# Nanobody replacements against a Streptomyces zinc-ribbon protein

The target is a zinc-ribbon domain-containing protein from Streptomyces.

Target sequence, possibly a single domain: MGYELRAQYAEGASPSSAGPLLEIWHMTEEGETQALCGRRLDPAAWTQPSTAWGTPAADPFCRECGVRYLRMGVG

Starting nanobody, numbered sequentially along the chain: QVQLQESGGGLVQPGGSLRLSCAASGFTFSKYIMSWVRQAPGEGREWVSGIFRSNGFKDYADSVKGRFTIARDNVKNTLYLLMDSLKSDDTAVYYCAKRNPELGAYDDSAYLSWGQGTQVTVSS

Computed backbone of the complex, before any changes:
């Protein structure tokens, strides 16, 4: 099971809203709505592959999710 | 194929400094998140520091924050760990690790590719 990025929108925004209302990218397990940092996200929010993490495509991004991801696989 | 070669370890006194290097080949270095992990004798592996694809986002374990600096040179395909104010607790084999994003997020070591390690010994 892999991971994906999921958008958090500005207050009052949704994935169906017009305009660029993205607030920040988080990381979740694929298909899940709770981010690594613990925040619950909109199930209908836009997603990106986890390979976008650390690139401009996932900017801005949640620092806590970034920290959690950096530490994965160590044990 | 993927090769990670750590160097720069050695014996130092407490308070000393070392710079570790990791020469990377067999993959497009600039596309991958990299980290340093260490293992002391009889202990589990401890994540030390990680860095995104550029020097723009990096983080450190609390035990080394303020003393260690991770950096990367995407032209030379080299990862660095600058270690200052070394303590006996820093004694370990230090490994350079490449993240394999396709292998998942669990604590399975198979999703990281590892170097051979370089020994750092801090003793008076």
């Amino acid at each position: 099971m892999g991971y994906e990025l999921r958008a958090q929108y500005a207050e009052g925004a949704s994935p169906s809203s017009a305009g660029p209302l993205l607030e920040i990218w988080h990381m979740t397990e694929e298909g899940e709505t709770q981010a690594l940092c613990g925040r619950r996200l909109d199930p209908a929010a836009w997603t990106q592959p986890s390979t976008a993490w650390g690139t401009p495509a996932a900017d801005p991004f949640c620092r806590e999710c970034g920290v959690r991801y950096l530490r994965m696989g160590v044990g | 194929q993927v090769q990670l070669q750590e160097s720069g370890g050695g014996l130092v006194q407490p308070g000393g400094s070392l710079r570790l290097s990791c020469a990377a080949s067999g993959f497009t270095f600039s596309k991958y998140i990299m980290s340093w992990v260490r293992q002391a004798p009889g202990e589990g592996r401890e994540w030390v520091s990680g860095i995104f694809r550029s020097n723009g986002f990096k983080d450190y374990a609390d035990s080394v924050k303020g003393r260690f600096t991770i950096a990367r040179d995407n032209v030379k395909n080299t990862l660095y760990l600058l270690m200052d104010s070394l303590k006996s607790d820093d004694t370990a084999v230090y490994y350079c690790a490449k993240r394999n994003p396709e292998l998942g997020a669990y604590d399975d070591s198979a999703y990281l590719s590892w170097g051979q390690g370089t020994q750092v010994t801090v003793s008076s």

All structures and binding outcomes here are predictions, with no experimental measurements behind them.

## Step 1: Phe52Met

Binder Phe52, in CDR2, lies against target Trp53, Gly54, Phe61, Gly66 and Leu70. With Phe52Met, the binder is predicted to hold the target less firmly. No reliable pose emerges, but a flexible chain may cover this broad, largely nonpolar patch less well than a ring. The starting design remains the parent sequence.

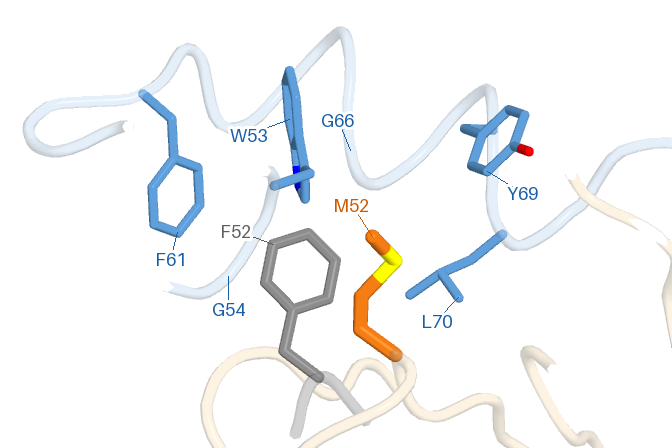
Phe52Met beside target Trp53, Phe61 and Leu70, with the old side chain gray, the new one orange and target residues blue. Each close-up shows one of several predicted models, with close polar atoms joined by dashes; the text counts only contacts that most of the models share.

## Step 2: Ile51Arg + Gly104Ala + Asp107Leu

In CDR2, Ile51 grazes target Leu70; in CDR3, Gly104 brushes target Met1 and Tyr3, while Asp107 has no stable partner. For this variant, predicted affinity falls relative to the parent sequence. The binder cannot be placed confidently, and the cause is unresolved.

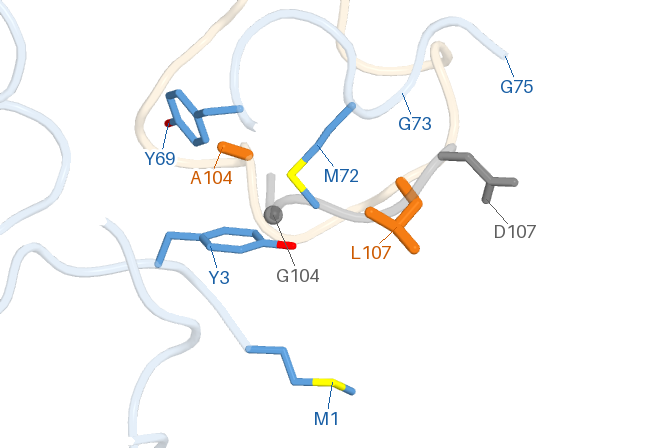
Gly104Ala + Asp107Leu with target Met1, Tyr3, Tyr69 and Met72.

## Step 3: Phe52Leu

Leucine replaces the binder ring that spans target Trp53, Phe61 and Leu70. The Phe52Leu variant is expected to lose affinity. Its pose is uncertain, but together with step 1 it suggests that hydrophobicity alone cannot substitute for the aromatic surface in this parent sequence.

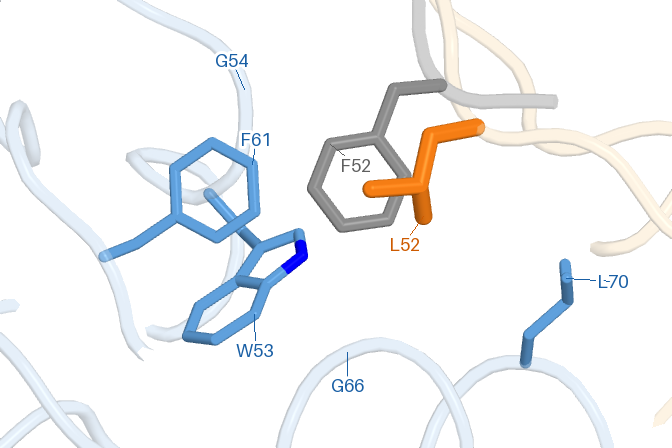
Phe52Leu with target Trp53, Phe61, Gly66 and Leu70.

## Step 4: Phe52Met + Pro101Ile + Asp108Pro + Tyr111Ser

Binder Phe52 changes along with three CDR3 residues: Pro101 meets target Thr51, Asp108 skims target Gly73, and Tyr111 covers target Met72 and Gly73. In the prediction, the combination seems to leave affinity about intact, and the parent sequence stays.

Met52 retains target Trp53 and Leu70, while the other new residues make no lasting contact. Binder Trp47 loses target Leu70, and binder Arg53 loses target Thr55. New contacts may compensate: binder Leu103 meets target Tyr69, and the Gly104 backbone hydrogen-bonds to target Tyr3 and Tyr69.

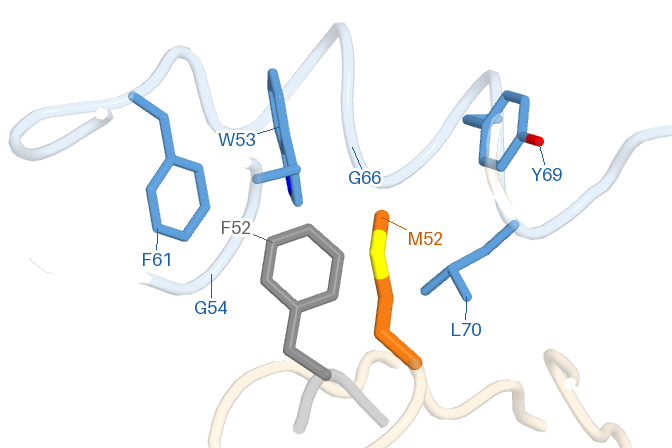
Phe52Met with target Trp53, Phe61, Tyr69 and Leu70.

## Step 5: Phe57Glu + Arg99Tyr + Gly104Met

CDR2 Phe57 rests on target Phe61, Arg63, Gly66 and Leu70. CDR3 Arg99 hydrogen-bonds to the target backbone at Tyr69, Leu70 and Met72, and Gly104 borders the target's N-terminus. With these replacements, the modelled binder holds the target less firmly. No dependable pose results; a charge on a nonpolar patch and the loss of arginine's hydrogen-bond donors are both plausible costs.

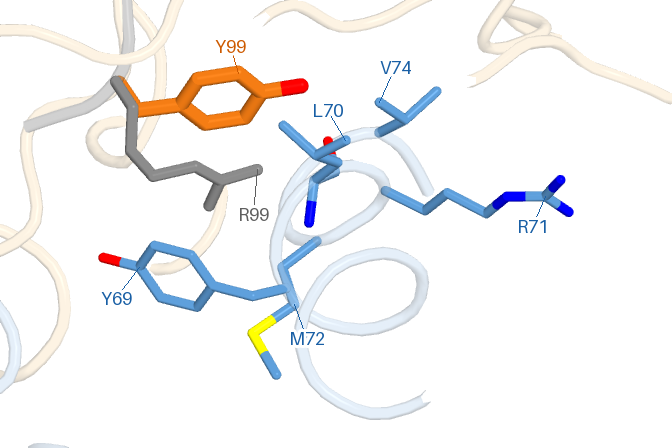
Arg99Tyr overlaid on the parent sequence's pose, with target Tyr69, Leu70 and Met72.

## Step 6: Ser35His

Binder Ser35, in CDR1, makes no sustained contact with the target. For the Ser35His variant, computed affinity rises, and it becomes the parent sequence.

His35 reaches target Leu70 and Val74, probably filling space that serine leaves open. The pose shifts: framework Val37 leaves target Val74, and framework Trp47 gives up its packing and backbone hydrogen bond with target Leu70.

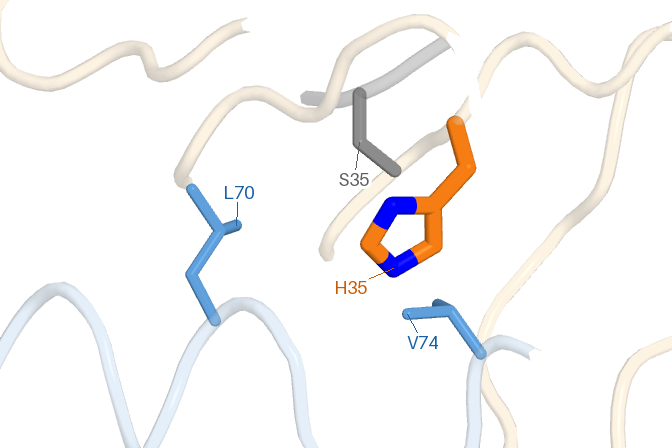
Ser35His with target Leu70 and Val74.

## Step 7: Phe57Asn

Binder Phe57 now covers target Phe61 and the helical residues Arg63, Gly66, Val67 and Leu70. The Phe57Asn variant is predicted to lose much of its affinity. It has no trustworthy pose, but a small amide seems poorly suited to a surface where target Gly66, lacking a side chain, leaves room for a ring.

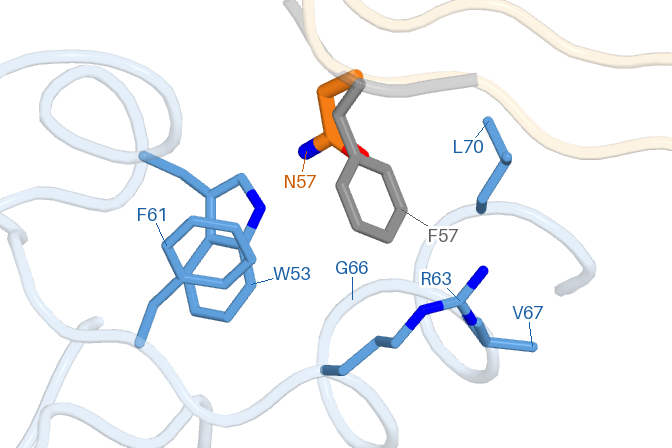
Phe57Asn overlaid on the parent sequence's pose, with target Phe61, Gly66, Val67 and Leu70.

## Step 8: Arg99Val + Ala105Trp + Ala110Leu

In CDR3, Arg99 bonds to the backbone of target Tyr69 and Leu70, Ala105 grazes target Met1, and Ala110 sits on target Gly73. The combination seems to diminish predicted affinity. The new contacts are uncertain. Valine cannot supply arginine's side-chain hydrogen bonds, though the added bulk elsewhere could also matter.

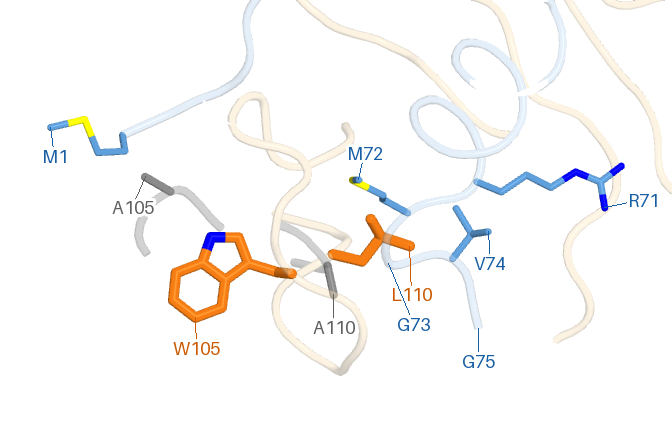
Ala105Trp + Ala110Leu overlaid on the parent sequence's pose, with target Met1, Met72 and Gly73.

## Step 9: Asp59Met

CDR2 Asp59 touches target Val67 and forms a salt bridge with target Arg71. With Asp59Met, the binder is predicted to hold the target far less firmly. No convincing pose is found. Losing the charge pair is a likely cause, since neutral methionine cannot balance the arginine.

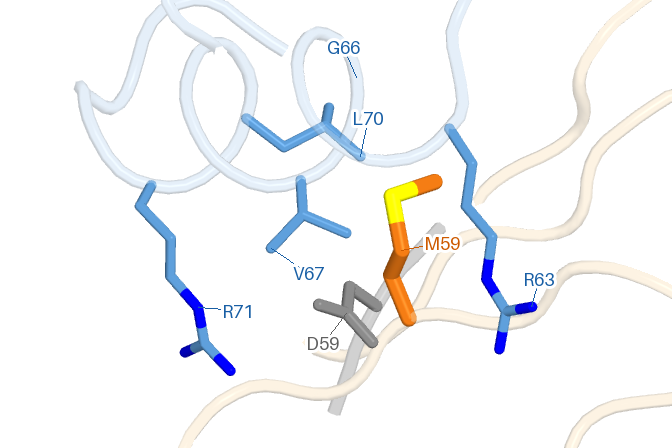
Asp59Met with target Arg63, Val67 and Arg71.

## Step 10: Arg53Asn + Ser54Asn + Gly56Ser + Ala110Val

In CDR2, Arg53 brushes target Ser50 and Thr51, while Ser54 and Gly56 lack stable partners; CDR3 Ala110 meets target Gly73. For this variant, predicted affinity rises, and all four replacements carry forward.

Val110 covers target Met72 as well as Gly73, Ser56 rests on target Gly54, and Asn54 skims target Trp53 and Gly54. Binder Asn53 is unengaged, while Tyr106 gains target Gly2. Closer packing by both loops may explain the gain, but no replacement is isolated.

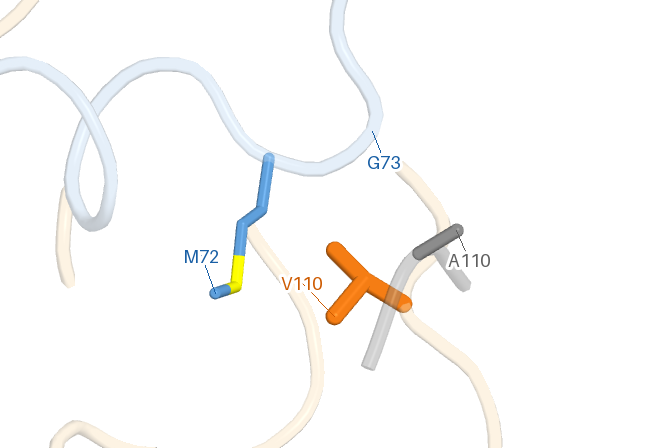
Ala110Val with target Met72 and Gly73.

## Step 11: Phe52Met + Asn53Pro + Leu103Phe

Binder Phe52 now contacts target Trp53, Tyr69 and Leu70, Asn53 has no steady partner, and CDR3 Leu103 meets target Ser50 and Tyr69. The variant is expected to gain affinity and becomes the parent sequence.

Phe103 adds target Met27 and Trp53 to leucine's contacts, and Met52 adds target Gly66. Pro53 makes no lasting contact but may stiffen CDR2. Phe52Met alone was unfavorable in step 1, so its surroundings probably matter: a ring at 103 may share the work of covering target Trp53.

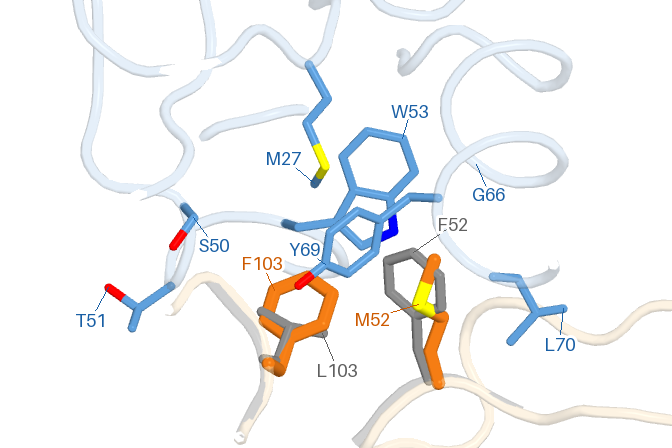
Phe52Met + Leu103Phe with target Met27, Trp53, Tyr69 and Leu70.

## Step 12: Ile33Leu + Phe57Leu + Arg99His + Tyr106Asp

CDR1 Ile33 and CDR3 Arg99 engage target Tyr69 and Leu70, binder Phe57 lies along the same helix, and Tyr106 rests on target Met1. These replacements seem to diminish computed affinity sharply. Without a reliable pose, the lost ring at 57 and shorter reach at 99 are only possible explanations.

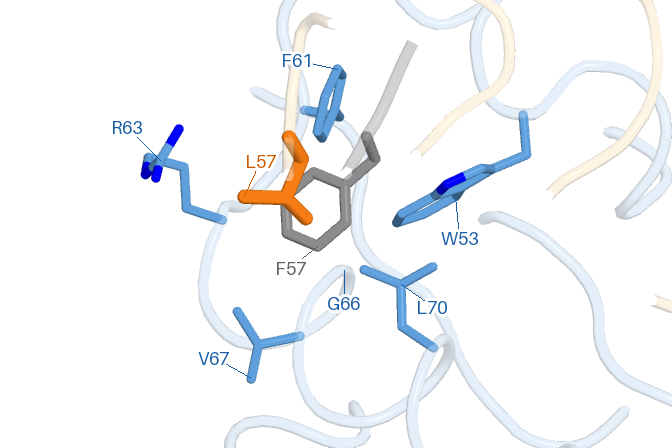
Phe57Leu with target Phe61, Arg63, Val67 and Leu70.

## Step 13: Ile33Asp + Asp59Glu + Tyr106His

Binder Ile33 contacts target Tyr69 and Leu70, Asp59 now pairs with both target Arg63 and Arg71, and Tyr106 touches target Met1. With these replacements, the modelled binder holds the target much less firmly.

The pose shifts. Asp33 meets target Trp53 and Leu70, Glu59 keeps only the Arg71 bridge, and His106 hydrogen-bonds to target Glu29. Binder Trp47 regains target Leu70, but His35 and Met52 lose contacts. A carboxylate in nonpolar surroundings and the missing Arg63 bridge may both contribute.

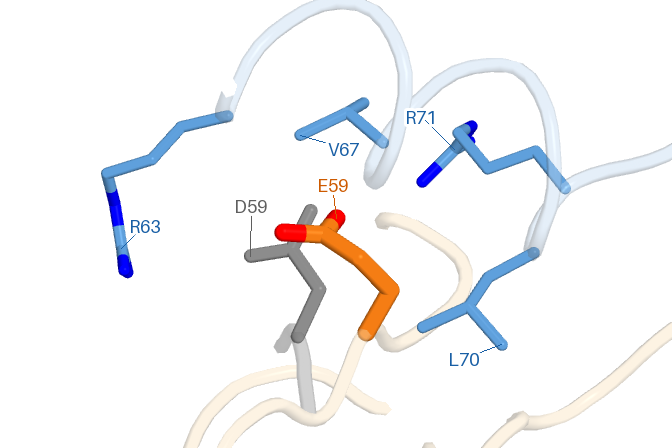
Asp59Glu with target Arg63, Val67, Leu70 and Arg71.

## Step 14: Ser56Val + Phe103Ile + Tyr106His

Binder Ser56 lightly touches target Trp53, Gly54 and Phe61; Phe103 spans target Met27, Ser50, Trp53 and Tyr69; and Tyr106 meets target Met1. For this variant, predicted affinity falls.

Ile103 retains only target Tyr69. Val56 settles on target Gly54, and His106 contacts target Met1 and Gly2, hydrogen-bonding to the Met1 backbone. These additions may be too little to offset the lost aromatic coverage.

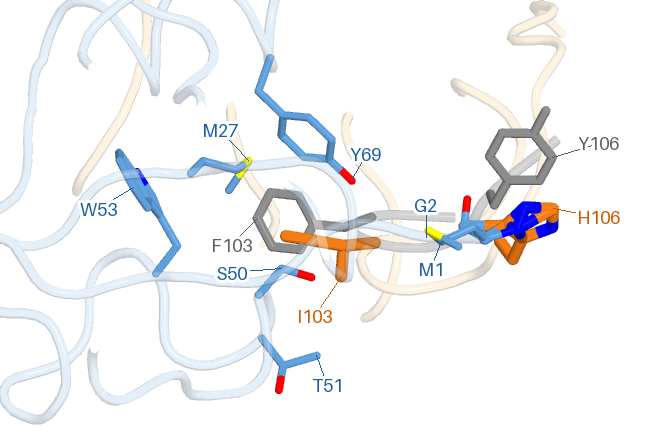
Phe103Ile + Tyr106His with target Met1, Met27, Trp53 and Tyr69.

## Step 15: Leu112His

CDR3 Leu112 only grazes target Val74. The Leu112His variant is predicted to lose a great deal of affinity. His112 brushes target Gly73, and binder Arg99 no longer lies against target Tyr69. These small changes hardly explain so large an effect; leucine may help support the shape of CDR3.

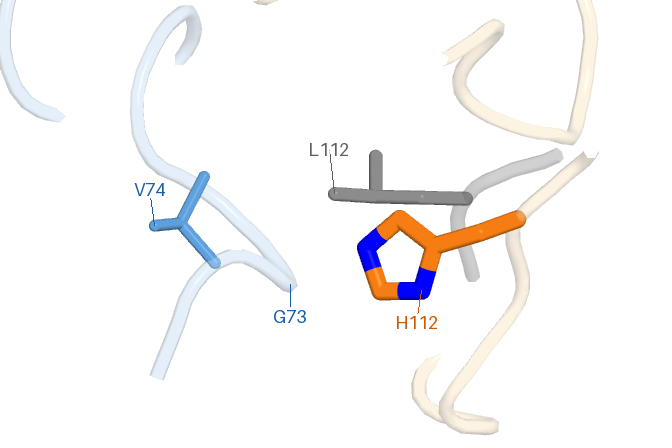
Leu112His with target Gly73 and Val74.

## Step 16: His35Ser + Ala105Ser + Asp108Pro + Tyr111Ser

Binder His35 contacts target Leu70 and Val74, and Ala105 skims target Gly2, Tyr3 and Tyr69; binder Asp108 and Tyr111 have no stable partners. The combination seems to diminish modelled affinity greatly.

Ser35 disengages, Met52 loses target Gly66 and Tyr69, and Asp59 loses its bridge to target Arg71. Gains include Pro108 on target Met1 and Val37 on target Val74. The result fits the value of histidine in step 6, although the other replacements may contribute.

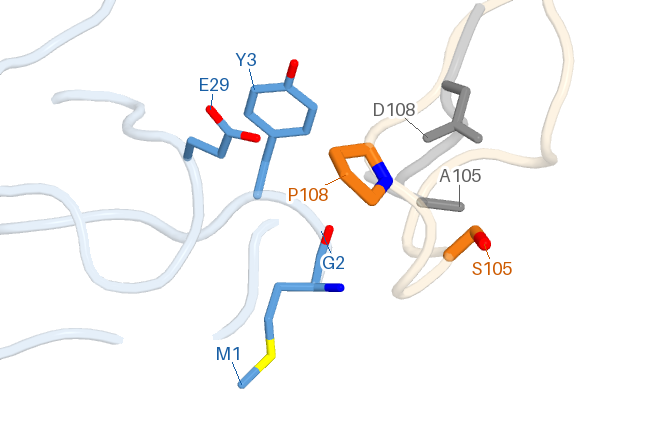
Ala105Ser + Asp108Pro with target Met1, Gly2, Tyr3 and Glu29.

## Step 17: Gly50Ala + Glu102Met + Tyr106Trp

CDR2 Gly50 and CDR3 Glu102 make glancing contact with target Leu70 and Tyr69, respectively, and Tyr106 lies on target Met1. With these replacements, the binder is expected to hold the target far less firmly. Its pose is unresolved, so contacts offer no explanation, though crowding near target Leu70 is possible.

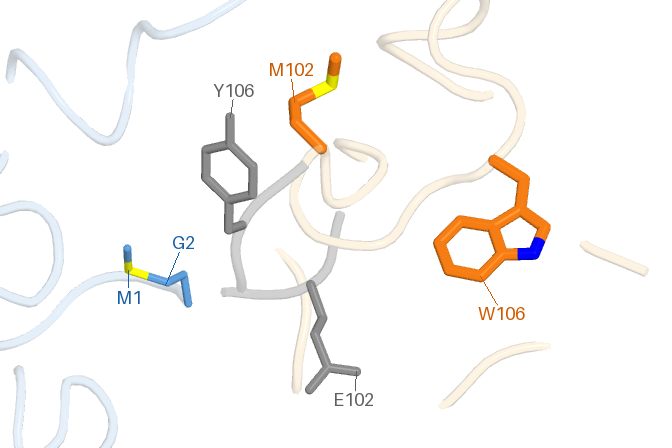
Glu102Met + Tyr106Trp overlaid on the parent sequence's pose, with target Met1 and Gly2.

## Step 18: Ile33Met + Lys58Gly + Arg99Leu

Binder Ile33 and Arg99 engage target Tyr69 and Leu70, while CDR2 Lys58 brushes target Arg63 and Leu70. For this variant, computed affinity falls steeply. No reliable placement emerges. Leucine cannot reproduce arginine's hydrogen bonds, and glycine may loosen CDR2, but the effects cannot be separated.

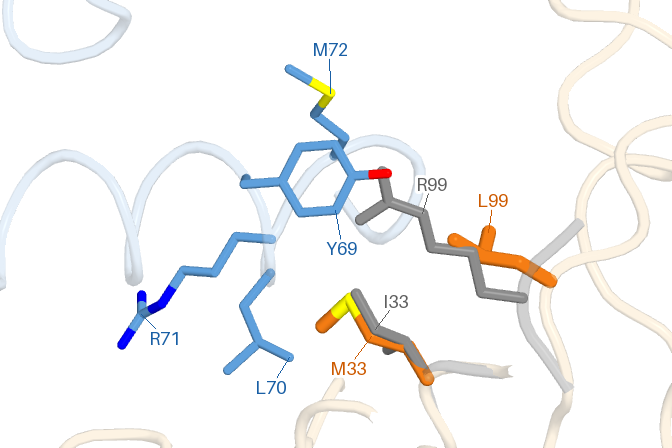
Ile33Met + Arg99Leu overlaid on the parent sequence's pose, with target Tyr69, Leu70 and Met72.

## The final design and what the predictions favor

The best design is the step 11 variant, carrying Ser35His + Phe52Met + Arg53Pro + Ser54Asn + Gly56Ser + Leu103Phe + Ala110Val. Its predicted binding is far better than that of the starting nanobody, with moderate confidence in the interface.

Final sequence: QVQLQESGGGLVQPGGSLRLSCAASGFTFSKYIMHWVRQAPGEGREWVSGIMPNNSFKDYADSVKGRFTIARDNVKNTLYLLMDSLKSDDTAVYYCAKRNPEFGAYDDSVYLSWGQGTQVTVSS

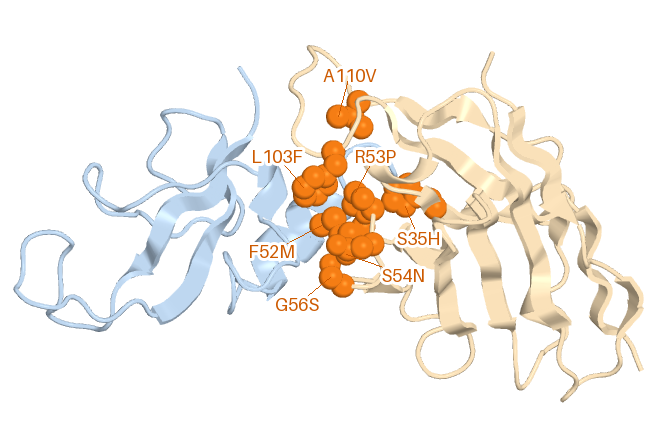
The final complex, with the target pale blue, the binder pale orange and side chains that differ from the start as orange spheres.

The predictions favor a binder that covers the target helix around Tyr69 and Leu70, with Ile33 alongside, an aromatic ring at 57, and His35 reaching to target Val74. Polar contacts complete this core: Asp59 pairs with target Arg63 and Arg71, and Arg99 hydrogen-bonds to the backbone near the helix end. Single replacements support the choices at 35, 57 and 59, whereas evidence for 33 and 99 comes only from combinations.

Around the core, the favored design places Phe103 and Met52 together against target Trp53, and a compact nonpolar Val110 on target Met72 and Gly73. Framework Trp47 and Tyr60 engage target Arg71, while binder Gly104 and Tyr106 meet the target's N-terminal segment.

The predictions argue against a small polar residue at binder position 57, losing the charge at 59, and removing the ring at 52 as a lone change. They also disfavor histidine in place of Leu112, a residue that appears to matter despite having little direct contact with the target.